Our target was the bacterial enzyme 2-iminobutanoate/2-iminopropanoate deaminase.

Target sequence: MKNIKITCKNAPKAIGPYSHAVEASGKLLFVSGQLPVDPKTNKFVARGIVEQTQQALMNAKAILKTAGYELTDICKTTVFLSDIQNFTAMNQVYAEILGEVNPARSAFEVANLPLGALVEIELIASK

Starting nanobody, numbered sequentially along the chain: QVQLQESGGGLVQAGGSLRLSCKASGIILSRAINTWYRQAPGKERELVALIDDRGRPYTVDSVKGRFTISRDNVQNTVYLEMNNLKPEDTAVYYCNARDLSTWEQYWGQGTQVTVSS

Backbone model:
């Protein structure tokens, strides 16, 4: 079964690495929110938003692979930011990794994240 | 047609400086996210610095304090000032522009930076 991207002409144009909606009917995998923790050292990546976004997405990719999923199976992401001013840099990294996948997405600022993280990313995959 | 033309690369001694330029035509860089990437032999391309449409810069930790990104909106040119260069900075440097109205991205051809010890 495959994910189907939905584009709605009567909704605001999706300018970014996401789809208006994704229809999914396959076997669901729910991936817990990934913090920027280096799995080799088990330590928080005390660096900027680019490095933290890279690590969070690498962690999510590793979990997908373990479960027999690929990045192209992702149908929904949620991006939590500790500061919305980091959105542009986060979004460039996100687009490099997921810009061909274009999941449905929410991205927004939260009051705080665990470990003082700049970003946390959760996702849902279906195949 | 959108064109990004990098210049300013070359051979430099460790500790030296270079200034890369990326001149654009067919796109207004102040309406785009402008990013410098680099790719060393046998390695994946990596983001080095970006400047957003409001002119806010970001540099990755590995070059923080040594590299500075800036943009001249009149010249429609993005710069990467590279100071205190190290052999590990040796790479092809690529300019990227992502148009915020279309989400299309454009790449330059790359410019070689070689830092000798």
């Amino acid at each position: 079964m495959k994910n189907i991207k939905i584009t709605c002409k009567n909704a605001p144009k999706a300018i970014g690495p996401y789809s208006h909606a994704v229809e999914a009917s396959g076997k669901l995998l729910f991936v817990s929110g990934q913090l920027p923790v280096d799995p080799k050292t088990n330590k928080f990546v005390a660096r900027g938003i680019v490095e933290q976004t890279q690590q969070a997405l690498m962690n999510a990719k590793a979990i997908l692979k373990t479960a027999g999923y690929e990045l192209t199976d992702i149908c929904k992401t949620t991006v939590f930011l500790s500061d919305i001013q980091n959105f542009t840099a986060m979004n460039q990294v996100y687009a490099e990794i997921l810009g061909e996948v274009n999941p449905a997405r929410s991205a927004f600022e939260v009051a705080n994240l665990p470990l003082g993280a700049l970003v946390e990313i959760e996702l849902i995959a279906s195949k | 047609q959108v064109q990004l033309q990098e210049s300013g690369g070359g051979l430099v001694q460790a500790g030296g400086s270079l200034r890369l330029s990326c001149k654009a035509s067919g796109i207004i860089l102040s309406r785009a996210i402008n990013t410098w990437y680099r790719q060393a032999p046998g390695k994946e391309r990596e983001l080095v610095a970006l400047i957003d449409d409001r002119g806010r810069p970001y540099t990755v930790d590995s070059v923080k304090g040594r590299f500075t990104i800036s943009r001249d909106n009149v010249q429609n040119t993005v710069y990467l000032e590279m100071n205190n260069l190290k052999p590990e900075d040796t790479a092809v440097y690529y300019c990227n522009a992502r148009d915020l109205s279309t989400w299309e991205q454009y790449w330059g051809q790359g410019t070689q930076v070689t830092v000798s010890s």

All structures and effects on binding here were computed, and none was tested experimentally.

We began with Y to S at position 58, in the binder's CDR2. The tyrosine packed against the target's I49 and V50 and hydrogen-bonded to their backbone. Relative to the starting design, predicted binding deteriorated. Serine only grazed those residues and target A89, probably too short to replace the ring or its hydrogen bonds. The start remained our working design.

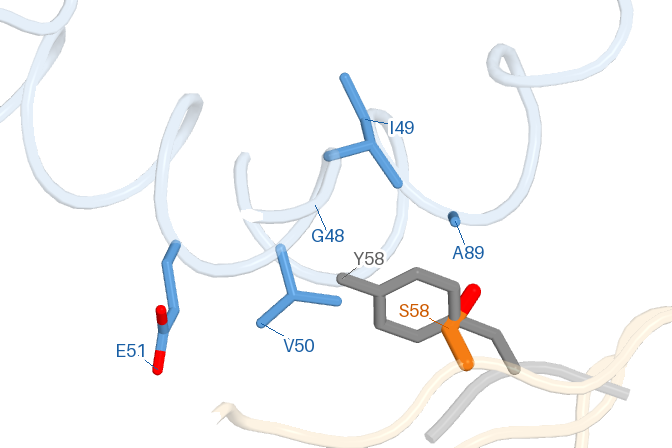
Y to S at position 58 near target I49, V50 and A89, with the old side chain gray, the new one orange and target residues blue. Here and below, any dashes link polar atoms that lie close in one sampled model; the text counts only contacts that most of the models share.

Next came L to Y at position 50, where the CDR2 leucine rested on target A89. The variant's predicted affinity fell sharply, and we dropped it. No reliable binding arrangement emerged, perhaps because tyrosine was too bulky for this spot.

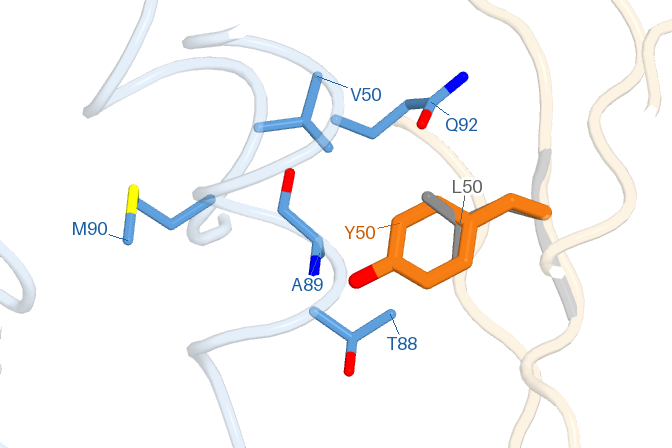
L to Y at position 50, overlaid on the earlier pose near target T88, A89 and Q92.

In CDR1, we tried I to L at position 33, where isoleucine lay against target T88. Swapping in leucine was predicted to make a stronger binder. Leucine kept T88 and also reached target Q92, which gained a hydrogen bond from binder N96. Moving the side chain's branch outward apparently suited this helical surface. This became the working design.

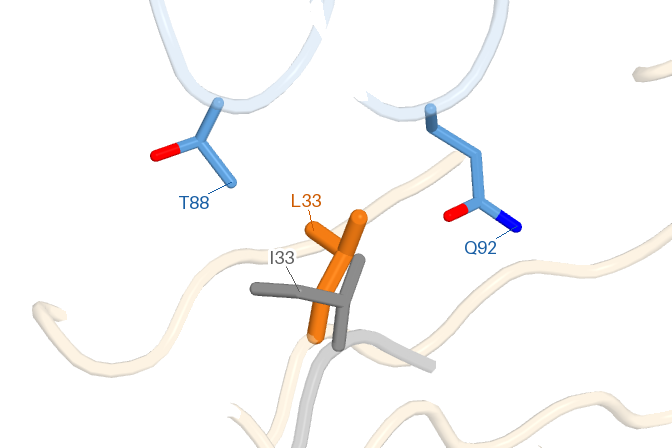
I to L at position 33, beside target T88 and Q92.

We then made T to D at position 102, a CDR3 residue that just brushed target I15. The modeled interaction suffered, so threonine stayed. Aspartate touched I15 just as lightly, leaving the loss unexplained by contacts, though a charge beside a hydrophobic residue may have been unwelcome.

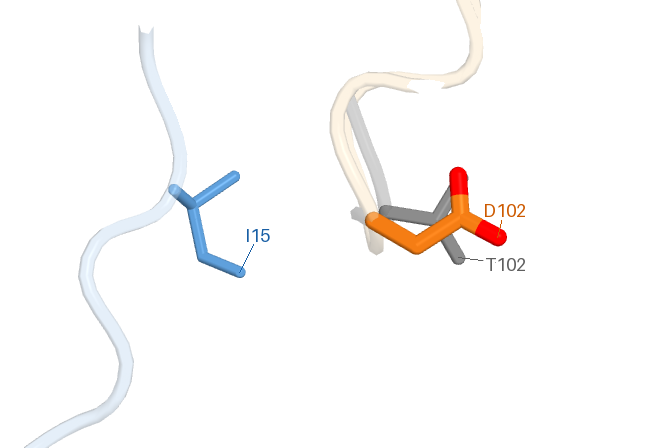
T to D at position 102, beside target I15.

Another candidate carried Y to W at position 58. In the working design, tyrosine packed on target G48, I49 and V50, with hydrogen bonds to the I49 and V50 backbone and to E51. Predicted binding was far worse than the working design's. Tryptophan still leaned on I49 and V50 but lost the hydrogen bonds, while binder D61 came close to the similarly negative target E51. Both changes plausibly hurt in this setting, and we kept tyrosine.

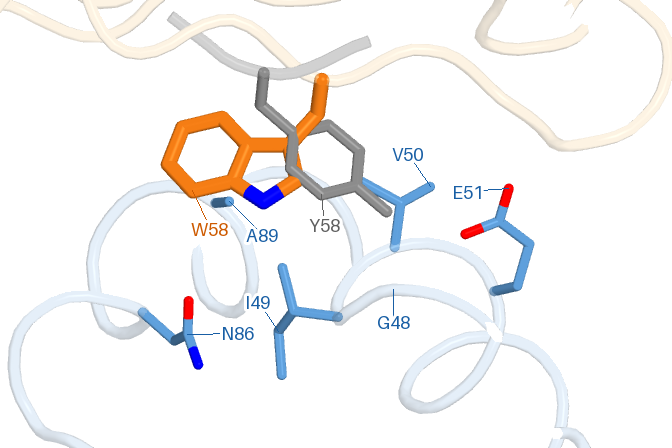
Y to W at position 58, near target G48, I49, V50 and E51.

Nearby in CDR2, we tried R to K at position 56, whose arginine packed against and hydrogen-bonded to target Q85. The mutant was expected to bind about as well as the working design. Lysine only skimmed target Q85 and N86, suggesting that arginine's hydrogen bond was dispensable. The working design stood.

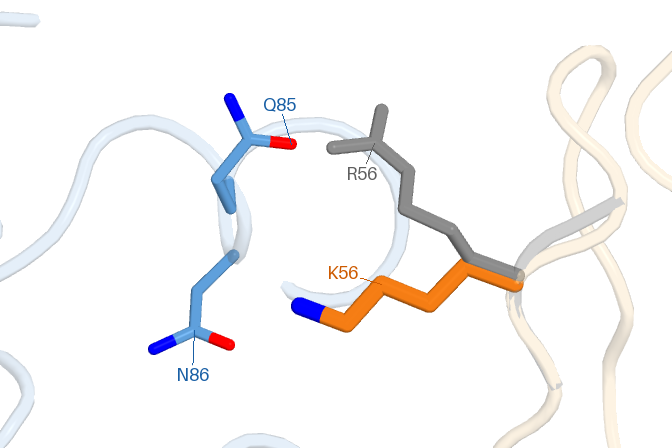
R to K at position 56, near target Q85 and N86.

One candidate combined R to K at position 56, Y to W at position 58 and T to D at position 102. The original residues met the target at Q85, the G48 to E51 stretch and, faintly, I15, respectively. Predicted binding deteriorated greatly, and we kept none of them. Lysine hydrogen-bonded to the target's Q85 backbone, tryptophan packed on A89 instead, and aspartate had no lasting contact. Binder D61 again approached target E51. The result resembled that of tryptophan alone, so the same losses may have contributed.

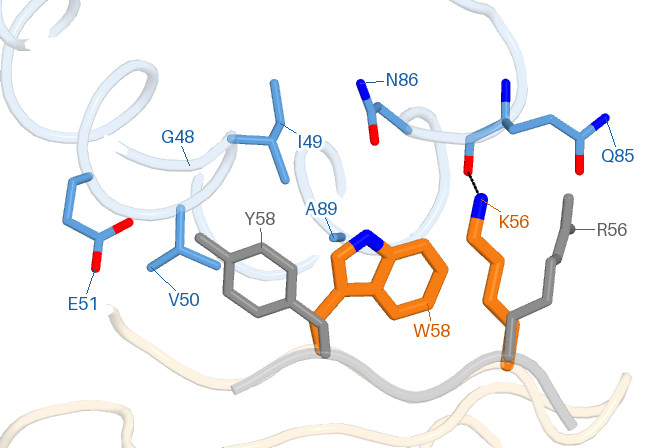
Y to W at position 58 and R to K at position 56, near target I49, V50, Q85 and A89.

We also combined R to I at position 31, R to K at position 56 and Y to W at position 58. Binder R31, in CDR1, had no consistent target contact, while R56 held target Q85 and Y58 held G48 to E51. This variant's predicted affinity increased, and it became the working design.

Binder I31 made no consistent contact either, and lysine packed on target Q85. Tryptophan now lay against target I49 and A89 and hydrogen-bonded to N86. Binder L50 also reached target Q92, and binder R54 bonded to the Q85 backbone. These contacts may have repaid the loss of tyrosine's, so tryptophan's value seemed to depend on context. The mutation at 31 might have acted indirectly, but it was never tested alone.

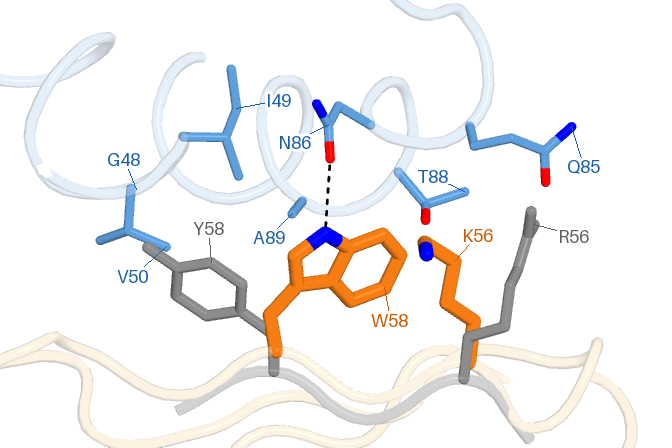
Y to W at position 58 and R to K at position 56, near target I49, Q85, N86 and A89.

Then came K to R at position 56, W to Y at position 58 and S to R at position 101. Lysine had touched target Q85, tryptophan I49, N86 and A89, and the CDR3 serine only the edge of I15. These swaps were predicted to leave a weaker binder, and we discarded them. Binder R56 and Y58 recovered their earlier contacts and R101 grazed target I15, but the new contacts of binder L50 and R54 vanished. That hinted that the lysine and tryptophan arrangement was useful here, although R101 could also have been responsible.

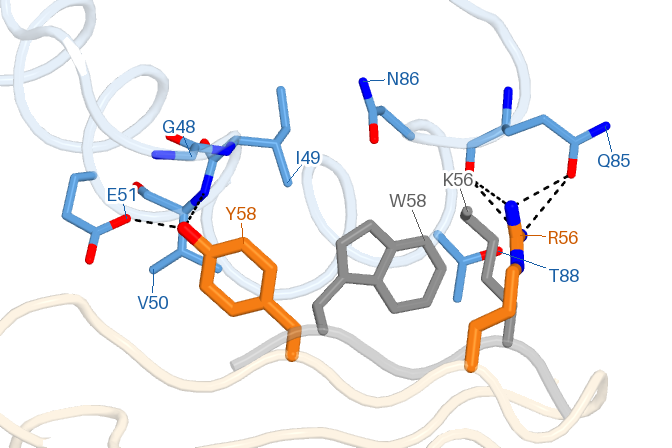
W to Y at position 58 and K to R at position 56, near target I49, V50, E51 and Q85.

We next tried L to E at position 33, R to K at position 98 and S to G at position 101. Leucine packed on target Q92, the CDR3 arginine hydrogen-bonded to it, and serine brushed target I15. The predicted interaction suffered badly, and we moved on without them. The model could not place this binder with confidence. Disturbing both of these partners of Q92 was a plausible cause, but the individual effects could not be separated.

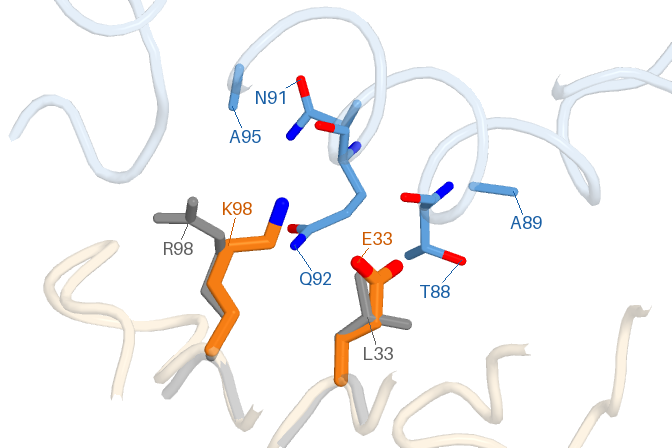
L to E at position 33 and R to K at position 98, overlaid on the earlier pose near target T88 and Q92.

Back in CDR2, we made P to I at position 57, where proline had no regular contact with the target. Predicted binding was better than the working design's, and we carried the mutation forward. Isoleucine had no regular contact either, so contacts did not explain the gain. Removing proline's backbone constraint may have helped the neighboring binder residues K56 and W58 settle.

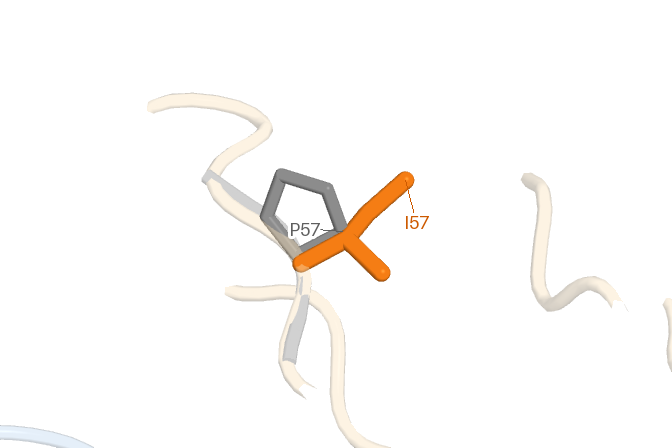
P to I at position 57, with no target residue close enough to draw.

Another candidate brought L to K at position 33, D to L at position 52 and R to Q at position 98. Leucine covered target T88 and Q92, the CDR2 aspartate touched T88, and arginine bonded to Q92. This mutant was expected to bind far less tightly, and we set it aside. It found no dependable pose. Again, a charge at 33 came with the loss of binder R98, possibly disrupting the grip on this helix, though no single mutation could be blamed.

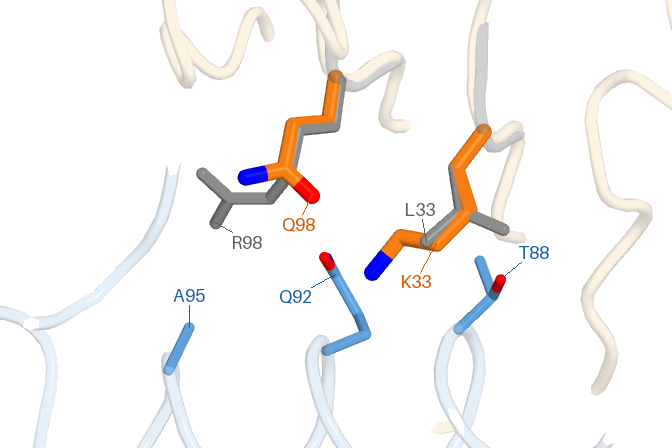
L to K at position 33 and R to Q at position 98, overlaid on the earlier pose near target T88 and Q92.

We then tested W to Y at position 58, S to E at position 101 and W to Y at position 103. Binder W58 met target I49, N86, T88 and A89, and S101 skimmed target I15. In CDR3, W103 covered target I15, G16, P17 and N91. Predicted binding deteriorated steeply, so the working design held.

Binder Y58 returned to the target's G48 to E51 stretch, E101 grazed I15, and L50 lost target Q92. Binder Y103 kept target G16 and P17 and hydrogen-bonded to N91, but lost I15. The smaller rings may have covered the surface less well, though glutamate's share was unknown.

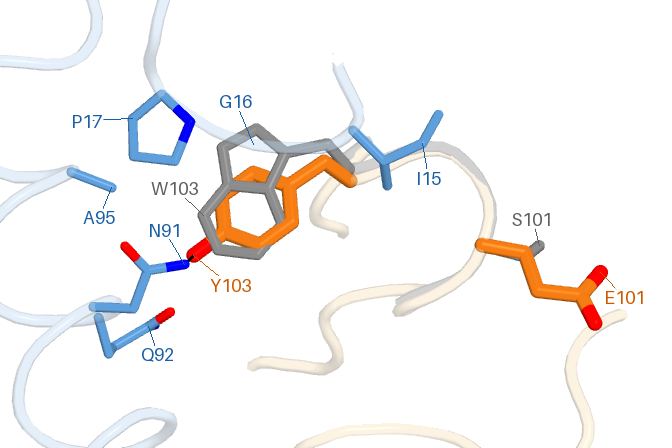
W to Y at position 103 and S to E at position 101, near target I15, G16, P17 and N91.

We also tried D to Y at position 52, N to D at position 96 and S to R at position 101. Aspartate lay against target T88, the CDR3 asparagine hydrogen-bonded to target Q92, and serine lightly touched target I15. Predicted affinity dropped drastically, and none was retained. No trustworthy complex emerged. Crowding near T88 or losing asparagine's hydrogen-bond donor could have contributed.

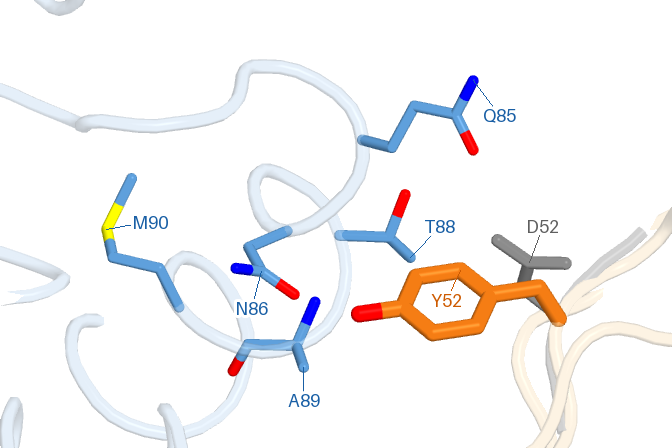
D to Y at position 52, overlaid on the earlier pose near target N86, T88 and A89.

We made R to N at position 98 on its own, replacing the arginine that hydrogen-bonded to target Q92. Swapping in asparagine was predicted to leave a much weaker binder, so arginine stayed. The hydrogen bond survived, and contacts alone did not explain the loss. Arginine's reach or positive charge may have mattered.

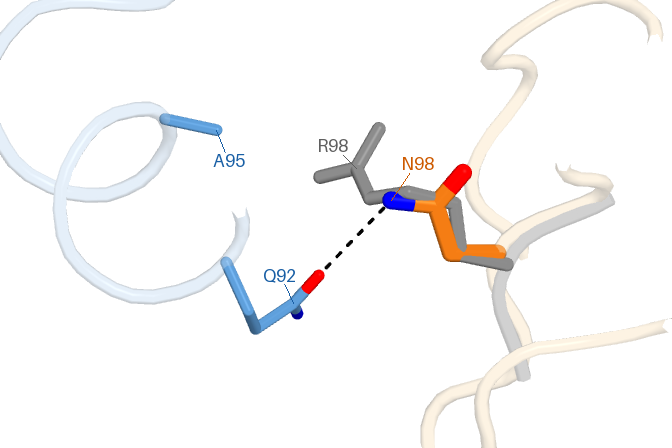
R to N at position 98, near target Q92 and A95.

The best design overall therefore carried R to I at position 31, I to L at position 33, R to K at position 56, P to I at position 57 and Y to W at position 58. It was predicted to bind far better than the start, with a confidently modeled interface.

Final sequence: QVQLQESGGGLVQAGGSLRLSCKASGIILSIALNTWYRQAPGKERELVALIDDRGKIWTVDSVKGRFTISRDNVQNTVYLEMNNLKPEDTAVYYCNARDLSTWEQYWGQGTQVTVSS

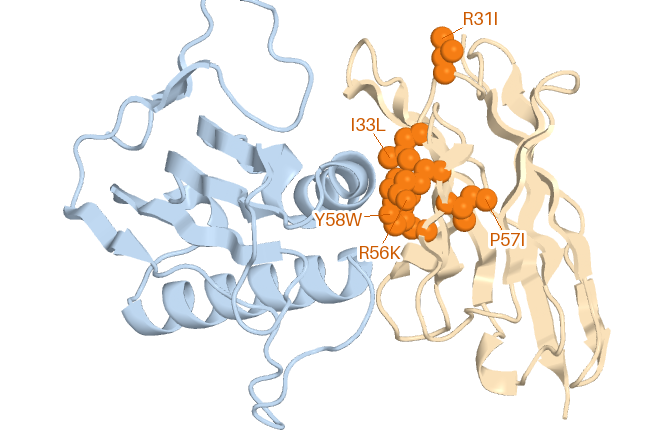
The final complex, with the target pale blue, the binder pale orange and side chains that differ from the start as orange spheres.

So what did this target want? The predictions favored surrounding its Q92, with leucines at binder positions 33 and 50 for packing, and binder Y37, N96 and R98 for hydrogen bonds. Y37 also bonded to target E96, though it was never varied. They favored a large aromatic at binder 58: tyrosine initially, then tryptophan against target I49, N86, T88 and A89 once I31 and K56 accompanied it. Binder 56 accepted arginine or lysine beside target Q85, isoleucine beat proline at binder 57, and binder W103 covered the target's I15 to P17 loop.

The predictions argued against serine at binder 58, tyrosine at 50, aspartate at 102 and asparagine at 98. Charges at binder 33, bulkier residues at 52 and tyrosine at 103 also looked unfavorable, but were seen only alongside other mutations.